# Minibinder substitutions against an ArsR/SmtB family regulator

The target is a metalloregulator ArsR/SmtB family transcription factor from Actinomycetes.

Target sequence: MQGLASPARIHILACLLQSPCPVGELTEDLTLGQPTVSHHLRLLRHVGLVTGRRARRDGRSVVYALHDAHVAALLQQVLAHVHHGDRA

Starting binder sequence: HPRSSILSALREIFSDKDLQKMLQFAIKVIPAWIKAKKSGSKSSKKDFREAIDKAKKFFKEFLKNAPEPDKESAERLVRNMLSAIRAMDESLQ

Predicted complex (target, then binder):
């Protein structure tokens, strides 16, 4: 899983930890082009870290989410550690 | 805005090489677990447990290198990481 630790991919995972997001929202947060963000999402989906689903009401957008609560739990531990609660 | 707290946390992680390594290890354990869950094979479960063993070695190093004021929070982080990994391992039963 080389390259999973890139800042852009970790940023995507952290955003999805907060909530499922459509690709447009991720491109704004990362200030990257949509083809670049979509490439990172395809890699993350390929290894099973994220899932993508078409919005059922609209059908035009894909909403990305973390694959499983266990994925979220691991990432949350590191992020919670730095966010003030455990270091102060 | 809700996302500002994530950006602050990410800046701190990327400025701390030990936390970067901790996060990288967590990310390596996850694909091994997903493969073990999908295949169900004894060899893929063994590979997952080897990934856990490597993560535990890094957790020991992380605790050893923690400065005294941070020792208690570092121990809590490692304990919580191990608890999350145990839940993943138990889900394979």
């Amino acid at each position: 899983m080389q390259g999973l630790a890139s800042p852009a991919r970790i940023h995507i995972l952290a955003c999805l930890l907060q909530s499922p997001c459509p690709v447009g929202e991720l491109t704004e947060d990362l200030t990257l082009g949509q083809p670049t963000v979509s490439h990172h999402l395809r890699l993350l989906r390929h290894v099973g870290l994220v899932t993508g689903r078409r919005a059922r009401r609209d059908g035009r957008s894909v909403v990305y989410a973390l694959h499983d609560a266990h994925v979220a739990a691991l990432l949350q531990q590191v992020l919670a550690h730095v966010h003030h609660g455990d270091r102060a | 805005h809700p996302r500002s707290s994530i950006l602050s946390a990410l800046r701190e992680i990327f400025s701390d090489k030990d936390l970067q390594k901790m996060l990288q290890f967590a990310i390596k354990v996850i694909p091994a677990w997903i493969k073990a869950k999908k295949s169900g094979s004894k060899s893929s479960k063994k590979d997952f447990r080897e990934a856990i063993d490597k993560a535990k070695k890094f957790f020991k190093e992380f605790l050893k290198n923690a400065p005294e004021p941070d020792k208690e929070s570092a121990e809590r982080l490692v304990r919580n990481m191990l608890s999350a990994i145990r839940a993943m391992d138990e889900s394979l039963q």

All structures and binding outcomes here were computed, and none was measured in an assay.

## Step 1: I6V

I6V, in binder helix 1, left predicted binding essentially unchanged. Valine packed against target A14 and Q18 just as isoleucine had, suggesting that a slightly smaller branched side chain sufficed. The starting design remained the incumbent, the best design so far and the basis for the next step.

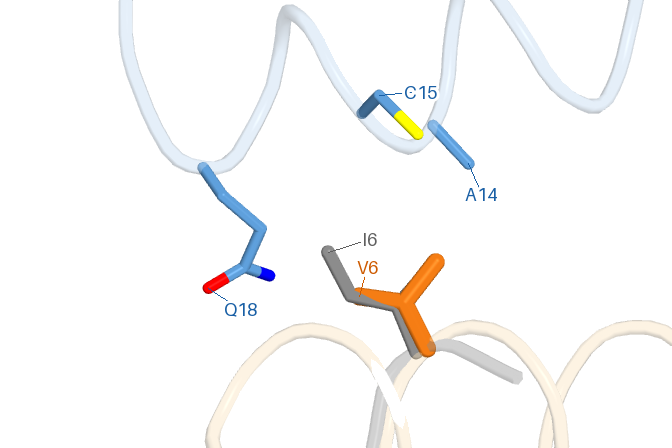
Binder I6V near target A14, C15 and Q18, with the old side chain gray, the new one orange and target residues blue. In every panel, a dashed line is a polar contact in that particular model; the discussion ignores those that don't recur across predictions.

## Step 2: I6Y/A26W

I6Y/A26W produced a predicted loss and was dropped. Binder I6 had rested on target A14 and Q18, and A26, in helix 2, on target L74. The variant could not be placed with confidence, so its contacts were unknown. Either bulky aromatic may have crowded the interface.

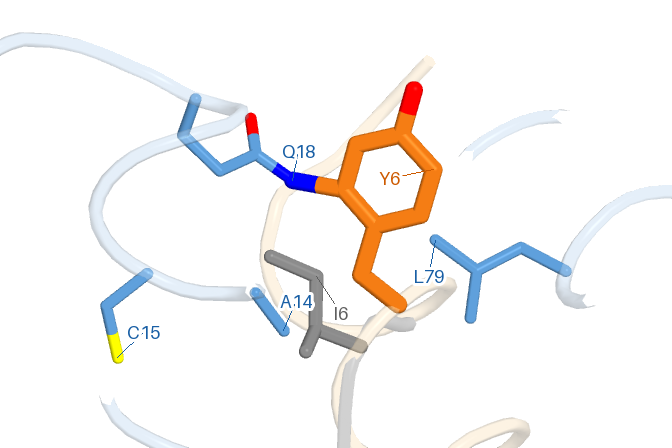
Binder I6Y beside target A14, C15, Q18 and L79.

## Step 3: F14D/L77I

Predicted binding held level with F14D/L77I, and the incumbent stayed. In helix 1, binder F14 had packed on target P7 and I10, whereas aspartate hydrogen-bonded to target H11, which binder L7 no longer touched. In helix 4, isoleucine kept leucine's contacts with target Q77 and H81. The new polar bond may have offset the missing packing.

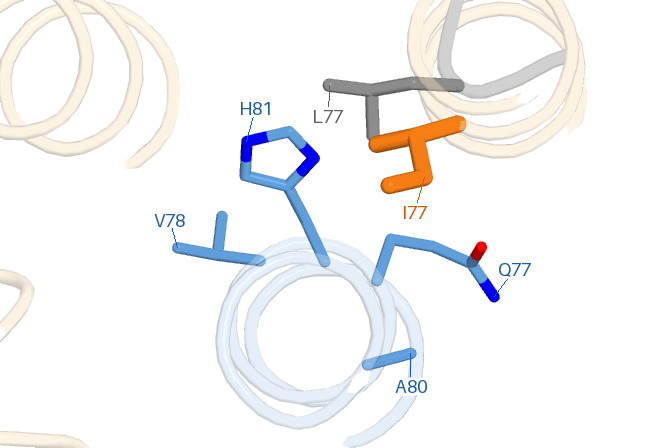
Binder L77I with target Q77, V78, A80 and H81.

## Step 4: L7F

L7F brought a predicted gain and became the incumbent. Leucine at this helix 1 position had packed only on target H11, while phenylalanine also reached target C15, D29 and L30. The larger nonpolar ring probably covered surface that leucine had left exposed. Nearby, binder R3, L10 and F14 added packing on target C15, L79 and H11, respectively.

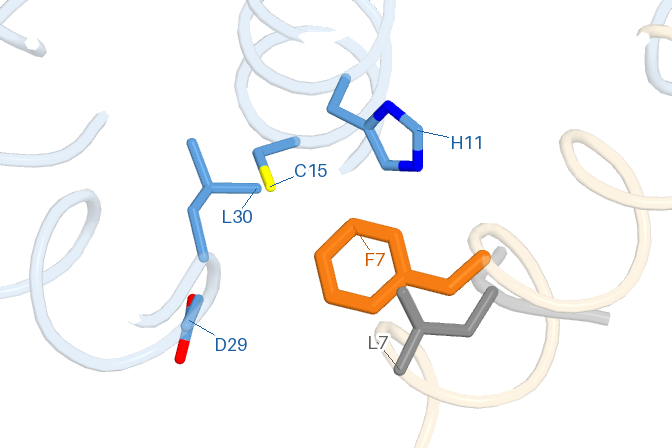
Binder L7F among target H11, C15, D29 and L30.

## Step 5: Q24D

Q24D made no appreciable difference to predicted binding and was not kept. Glutamine in binder helix 2 had lain against target A5, which the shorter aspartate only grazed. That packing apparently contributed little.

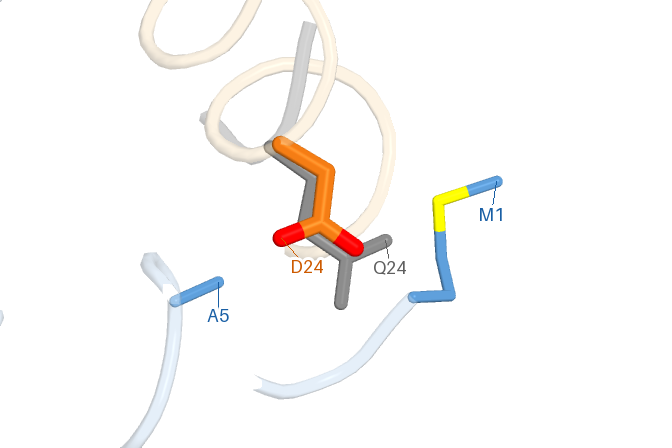
Binder Q24D near target M1 and A5.

## Step 6: H1S

With H1S, the prediction was again neutral, leaving the incumbent in place. Neither histidine nor serine at the binder's N-terminus made lasting contact with the target, consistent with a position outside the interface.

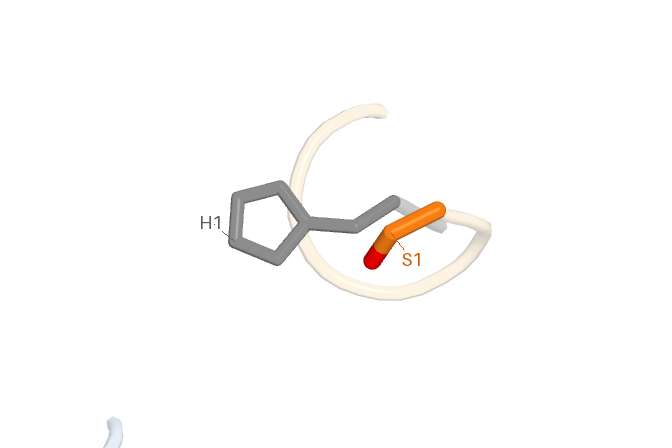
Binder H1S, with no target residue close enough to draw.

## Step 7: S44A/F58A

A large predicted gain followed S44A/F58A, which became the incumbent. Both positions lay in binder helix 3, and neither touched the target steadily before or after.

The contacts changed elsewhere. Binder L19 gained packing on target V78, L23 reached target L75, and Q24 hydrogen-bonded to the backbone of target A5. Binder L10, I13 and A26 lost contact with target I10, L79 and L74, respectively. Alanine favors helices, and removing a large ring may have let the bundle settle differently, but the contacts did not establish a cause or separate the two substitutions.

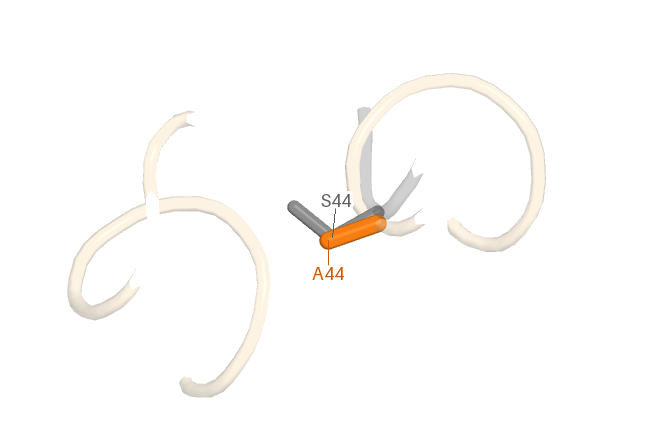
Binder S44A, with the old binder laid onto the new pose and no target residue close enough to draw.

## Step 8: A74S

A74S caused a large predicted loss and was discarded. Alanine and serine at this helix 4 position both only brushed target H81, so the local contact did not explain the result. Farther away, binder R3, I27 and K28 lost their packing on target C15, L13 and A5, respectively. Serine, more polar and less favorable in a helix, may have disturbed the binder's own packing.

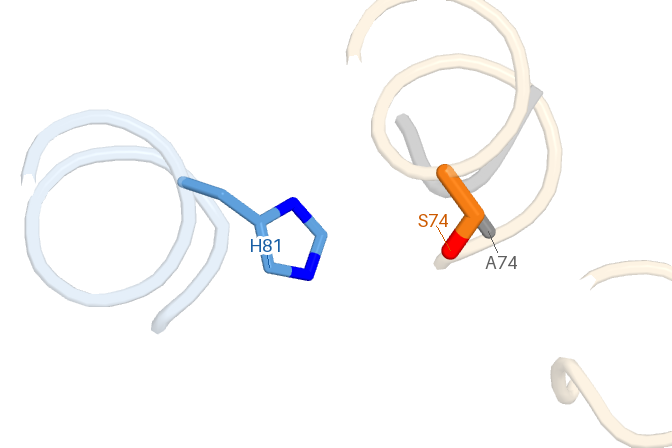
Binder A74S next to target H81.

## Step 9: I6E/I13Y/S73T/M88N

The combination I6E/I13Y/S73T/M88N was rejected after a large predicted loss. In the incumbent's helix 1, I6 had packed on target A14, Q18 and L79, and I13 on target V78 and V82. In helix 4, S73 had hydrogen-bonded to target H81, and M88 had rested on target H70.

No reliable pose emerged for the variant. Placing a charge and a bulky ring against largely nonpolar surface was a plausible problem, though no single substitution could be blamed.

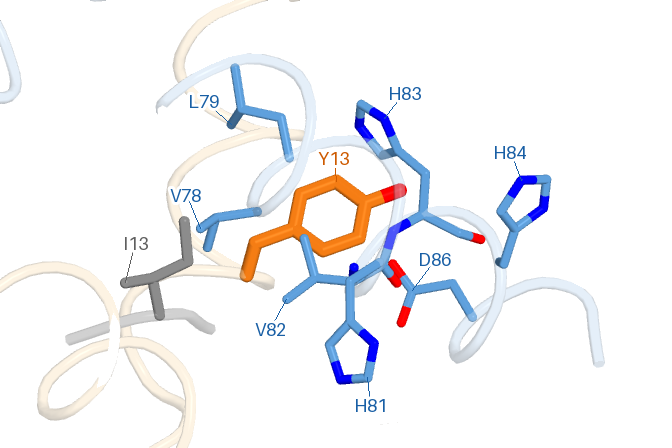
Binder I13Y, with the variant laid onto the earlier design's pose, near target V78, L79, H81, V82, H83, H84 and D86.

## Step 10: R3E/I6L/I34F/M88N

R3E/I6L/I34F/M88N also gave a large predicted loss and was set aside. From the binder's N-terminal loop, R3 had formed a salt bridge with target D29 and hydrogen bonds to target S19 and the C15 backbone. Glutamate only skimmed target Q18, and its charge was ill suited to D29.

The pose shifted. Binder L6 kept target A14 and L79 but traded Q18 for L17. F34, in helix 2, met target D68 instead of G48, and N88 scarcely reached target H70. Binder F7 also left target C15, D29 and L30, so the damage may have had several sources.

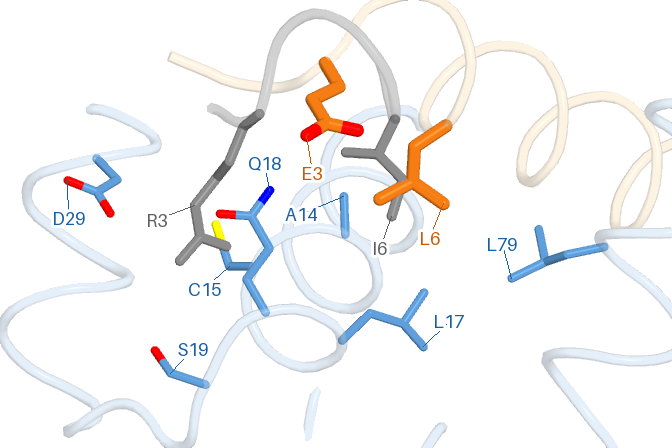
Binder I6L and R3E with target A14, C15, L17, Q18, S19, D29 and L79.

## Step 11: R3E/L23I

For R3E/L23I, the predicted loss was large, and the incumbent stood. Glutamate retained none of binder R3's contacts. In helix 2, L23 had packed on target I10, L75 and V78, but isoleucine, which branches closer to the backbone, touched only V78. Binder F7 also lost target L30. Both the charge reversal and the poorer nonpolar fit could have contributed.

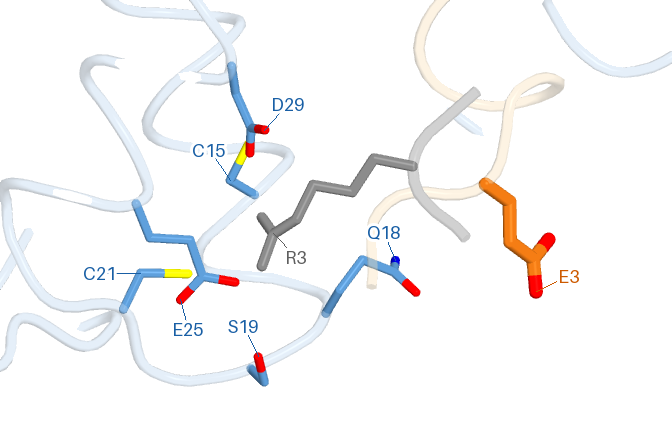
Binder R3E near target C15, Q18, S19, C21, E25 and D29.

## Step 12: H1S/A9L/E12K/K28D

H1S/A9L/E12K/K28D yielded a predicted gain, and all four substitutions passed into the new incumbent. In helix 1, A9 had hardly reached target L79 and V82, whereas leucine packed on both and on target H83. Binder E12 had sat near the like-charged target D86. Lysine formed a salt bridge with it while preserving the packing on target V82.

In helix 2, K28 had leaned on target A5. Aspartate instead packed on target G3 and hydrogen-bonded to the backbone of target L4 and A5, whose exposed amides would suit a carboxylate. Binder S1 remained out of contact and had been neutral in step 6, so the gain probably came from among the other three.

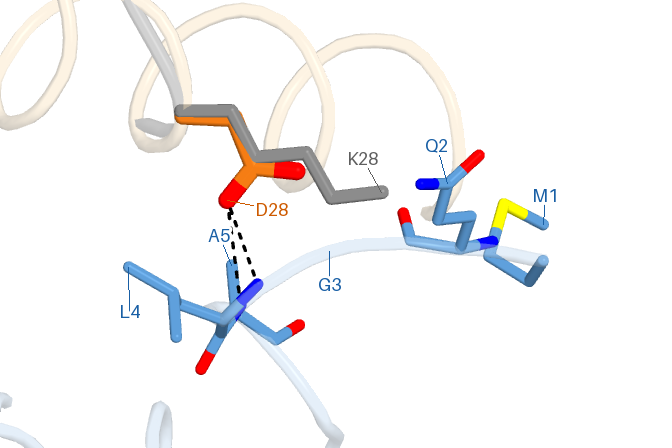
Binder K28D beside target M1, Q2, G3, L4 and A5.

## Step 13: F7Y/I27L/P31S/L77F

F7Y/I27L/P31S/L77F led to a large predicted loss and was not carried forward. Tyrosine held none of binder F7's contacts, perhaps because its hydroxyl could not be accommodated. In helix 2, P31 had packed on target L4, V47 and L49, while the small, polar serine only grazed V47.

Nearby, binder L27 kept isoleucine's contacts with target A5 and L13 and added L4, L49 and L75. Binder F77 matched leucine's packing on target Q77, V78 and H81. The lost packing at positions 7 and 31 seemed the likelier explanation, though neither substitution was tested alone.

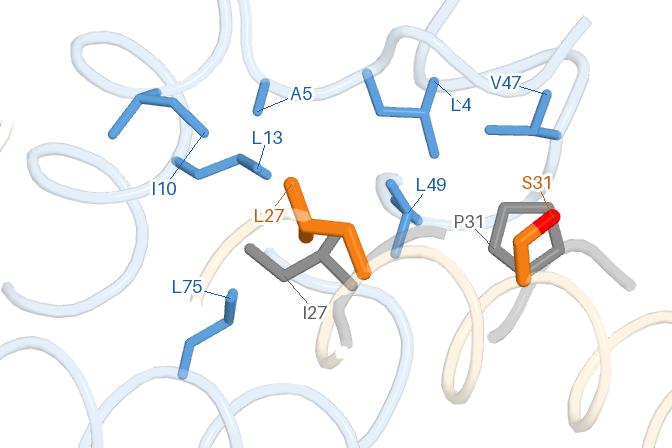
Binder I27L and P31S among target L4, A5, I10, L13, V47, L49 and L75.

## Step 14: P2Y/R3N/D28F/N80H

A large predicted loss ruled out P2Y/R3N/D28F/N80H. In the N-terminal loop, Y2 reached target Q18, where proline had made no steady contact. The short, neutral N3, however, lost all of arginine's interactions, which by then included salt bridges to both target E25 and D29.

Binder F28 packed on target M1 and L4 but could not reproduce aspartate's backbone hydrogen bonds. H80, in helix 4, still touched target Q77 but lacked asparagine's hydrogen bond. The added packing apparently did not make up for these polar interactions.

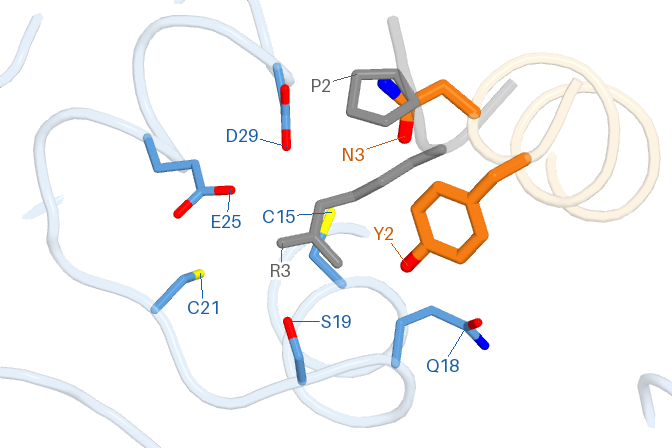
Binder R3N and P2Y near target C15, Q18, S19, C21, E25 and D29.

## Step 15: R3H/I27L

R3H/I27L came out as a predicted loss, and the incumbent was retained. Histidine, shorter than arginine and mostly uncharged, only brushed target Q18 and D29. This time binder L27 packed on target L74 rather than A5 and L13, and binder Q24 and D28 lost their hydrogen bonds to the target A5 backbone. Weakening at either site could have accounted for the result.

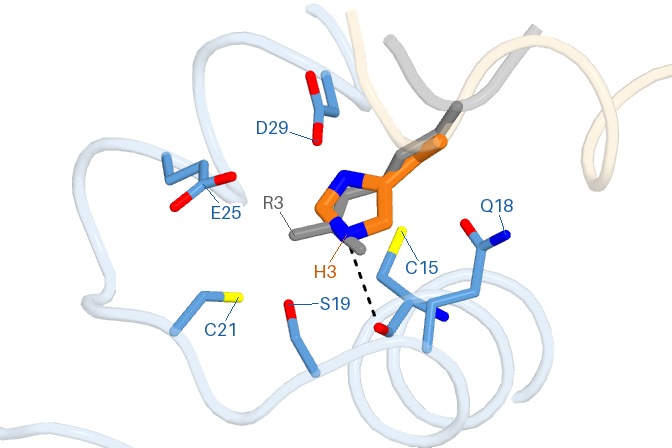
Binder R3H beside target C15, Q18, S19, C21, E25 and D29.

## Step 16: R3L/F7Y/L23K/I34L

R3L/F7Y/L23K/I34L incurred a large predicted loss and was dropped. The binder adopted a different pose, with L3 making no stable contact and Y7 resting on target P7, away from phenylalanine's site. Binder K23 still packed on target V78 and hydrogen-bonded to the backbone of V78 and A80, but left target I10 and L75. Binder L34 touched target V47 and L49 instead of G48. Removing the arginine while putting a charge into a nonpolar patch may have undermined the original pose.

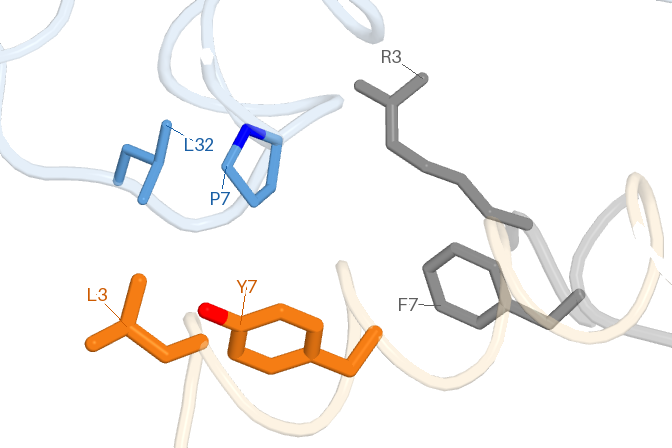
Binder R3L and F7Y, with the old binder laid onto the new pose, near target P7 and L32.

## Final design

The best design came from step 12 and carried H1S/L7F/A9L/E12K/K28D/S44A/F58A. It showed a large predicted gain over the start, with a confidently modelled interface.

Final binder sequence: SPRSSIFSLLRKIFSDKDLQKMLQFAIDVIPAWIKAKKSGSKSAKKDFREAIDKAKKAFKEFLKNAPEPDKESAERLVRNMLSAIRAMDESLQ

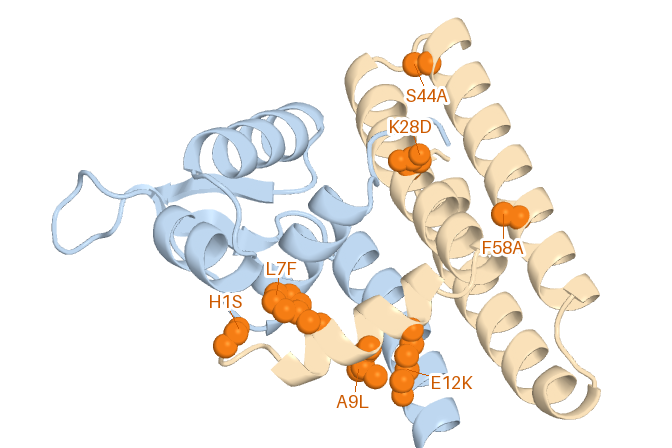
The final complex, with the target pale blue, the binder pale orange and side chains differing from the start as orange spheres.

## What the predictions favored

The predictions favored a broad nonpolar face. Binder F7, against target H11, C15, D29 and L30, was the only substitution to give a gain by itself. Aliphatic side chains at binder positions 6, 9, 13 and 23 covered target I10, A14, L75, V78, L79 and V82. Binder I27, I30 and P31 extended that face over target L4, L13, V47, L49 and L74.

Around it, the preferred design matched the target's polar groups, with binder R3 at target E25 and D29, K12 at target D86, and D28 at the target L4 and A5 backbone. Away from the interface, it favored the binder A44/A58 pair and retention of A74.

The clearest substitution to avoid was A74S. Predicted losses also accompanied every replacement of binder R3 or L23, as well as F7Y, P31S, M88N and tyrosine or glutamate at position 6, although these were only tried in combinations.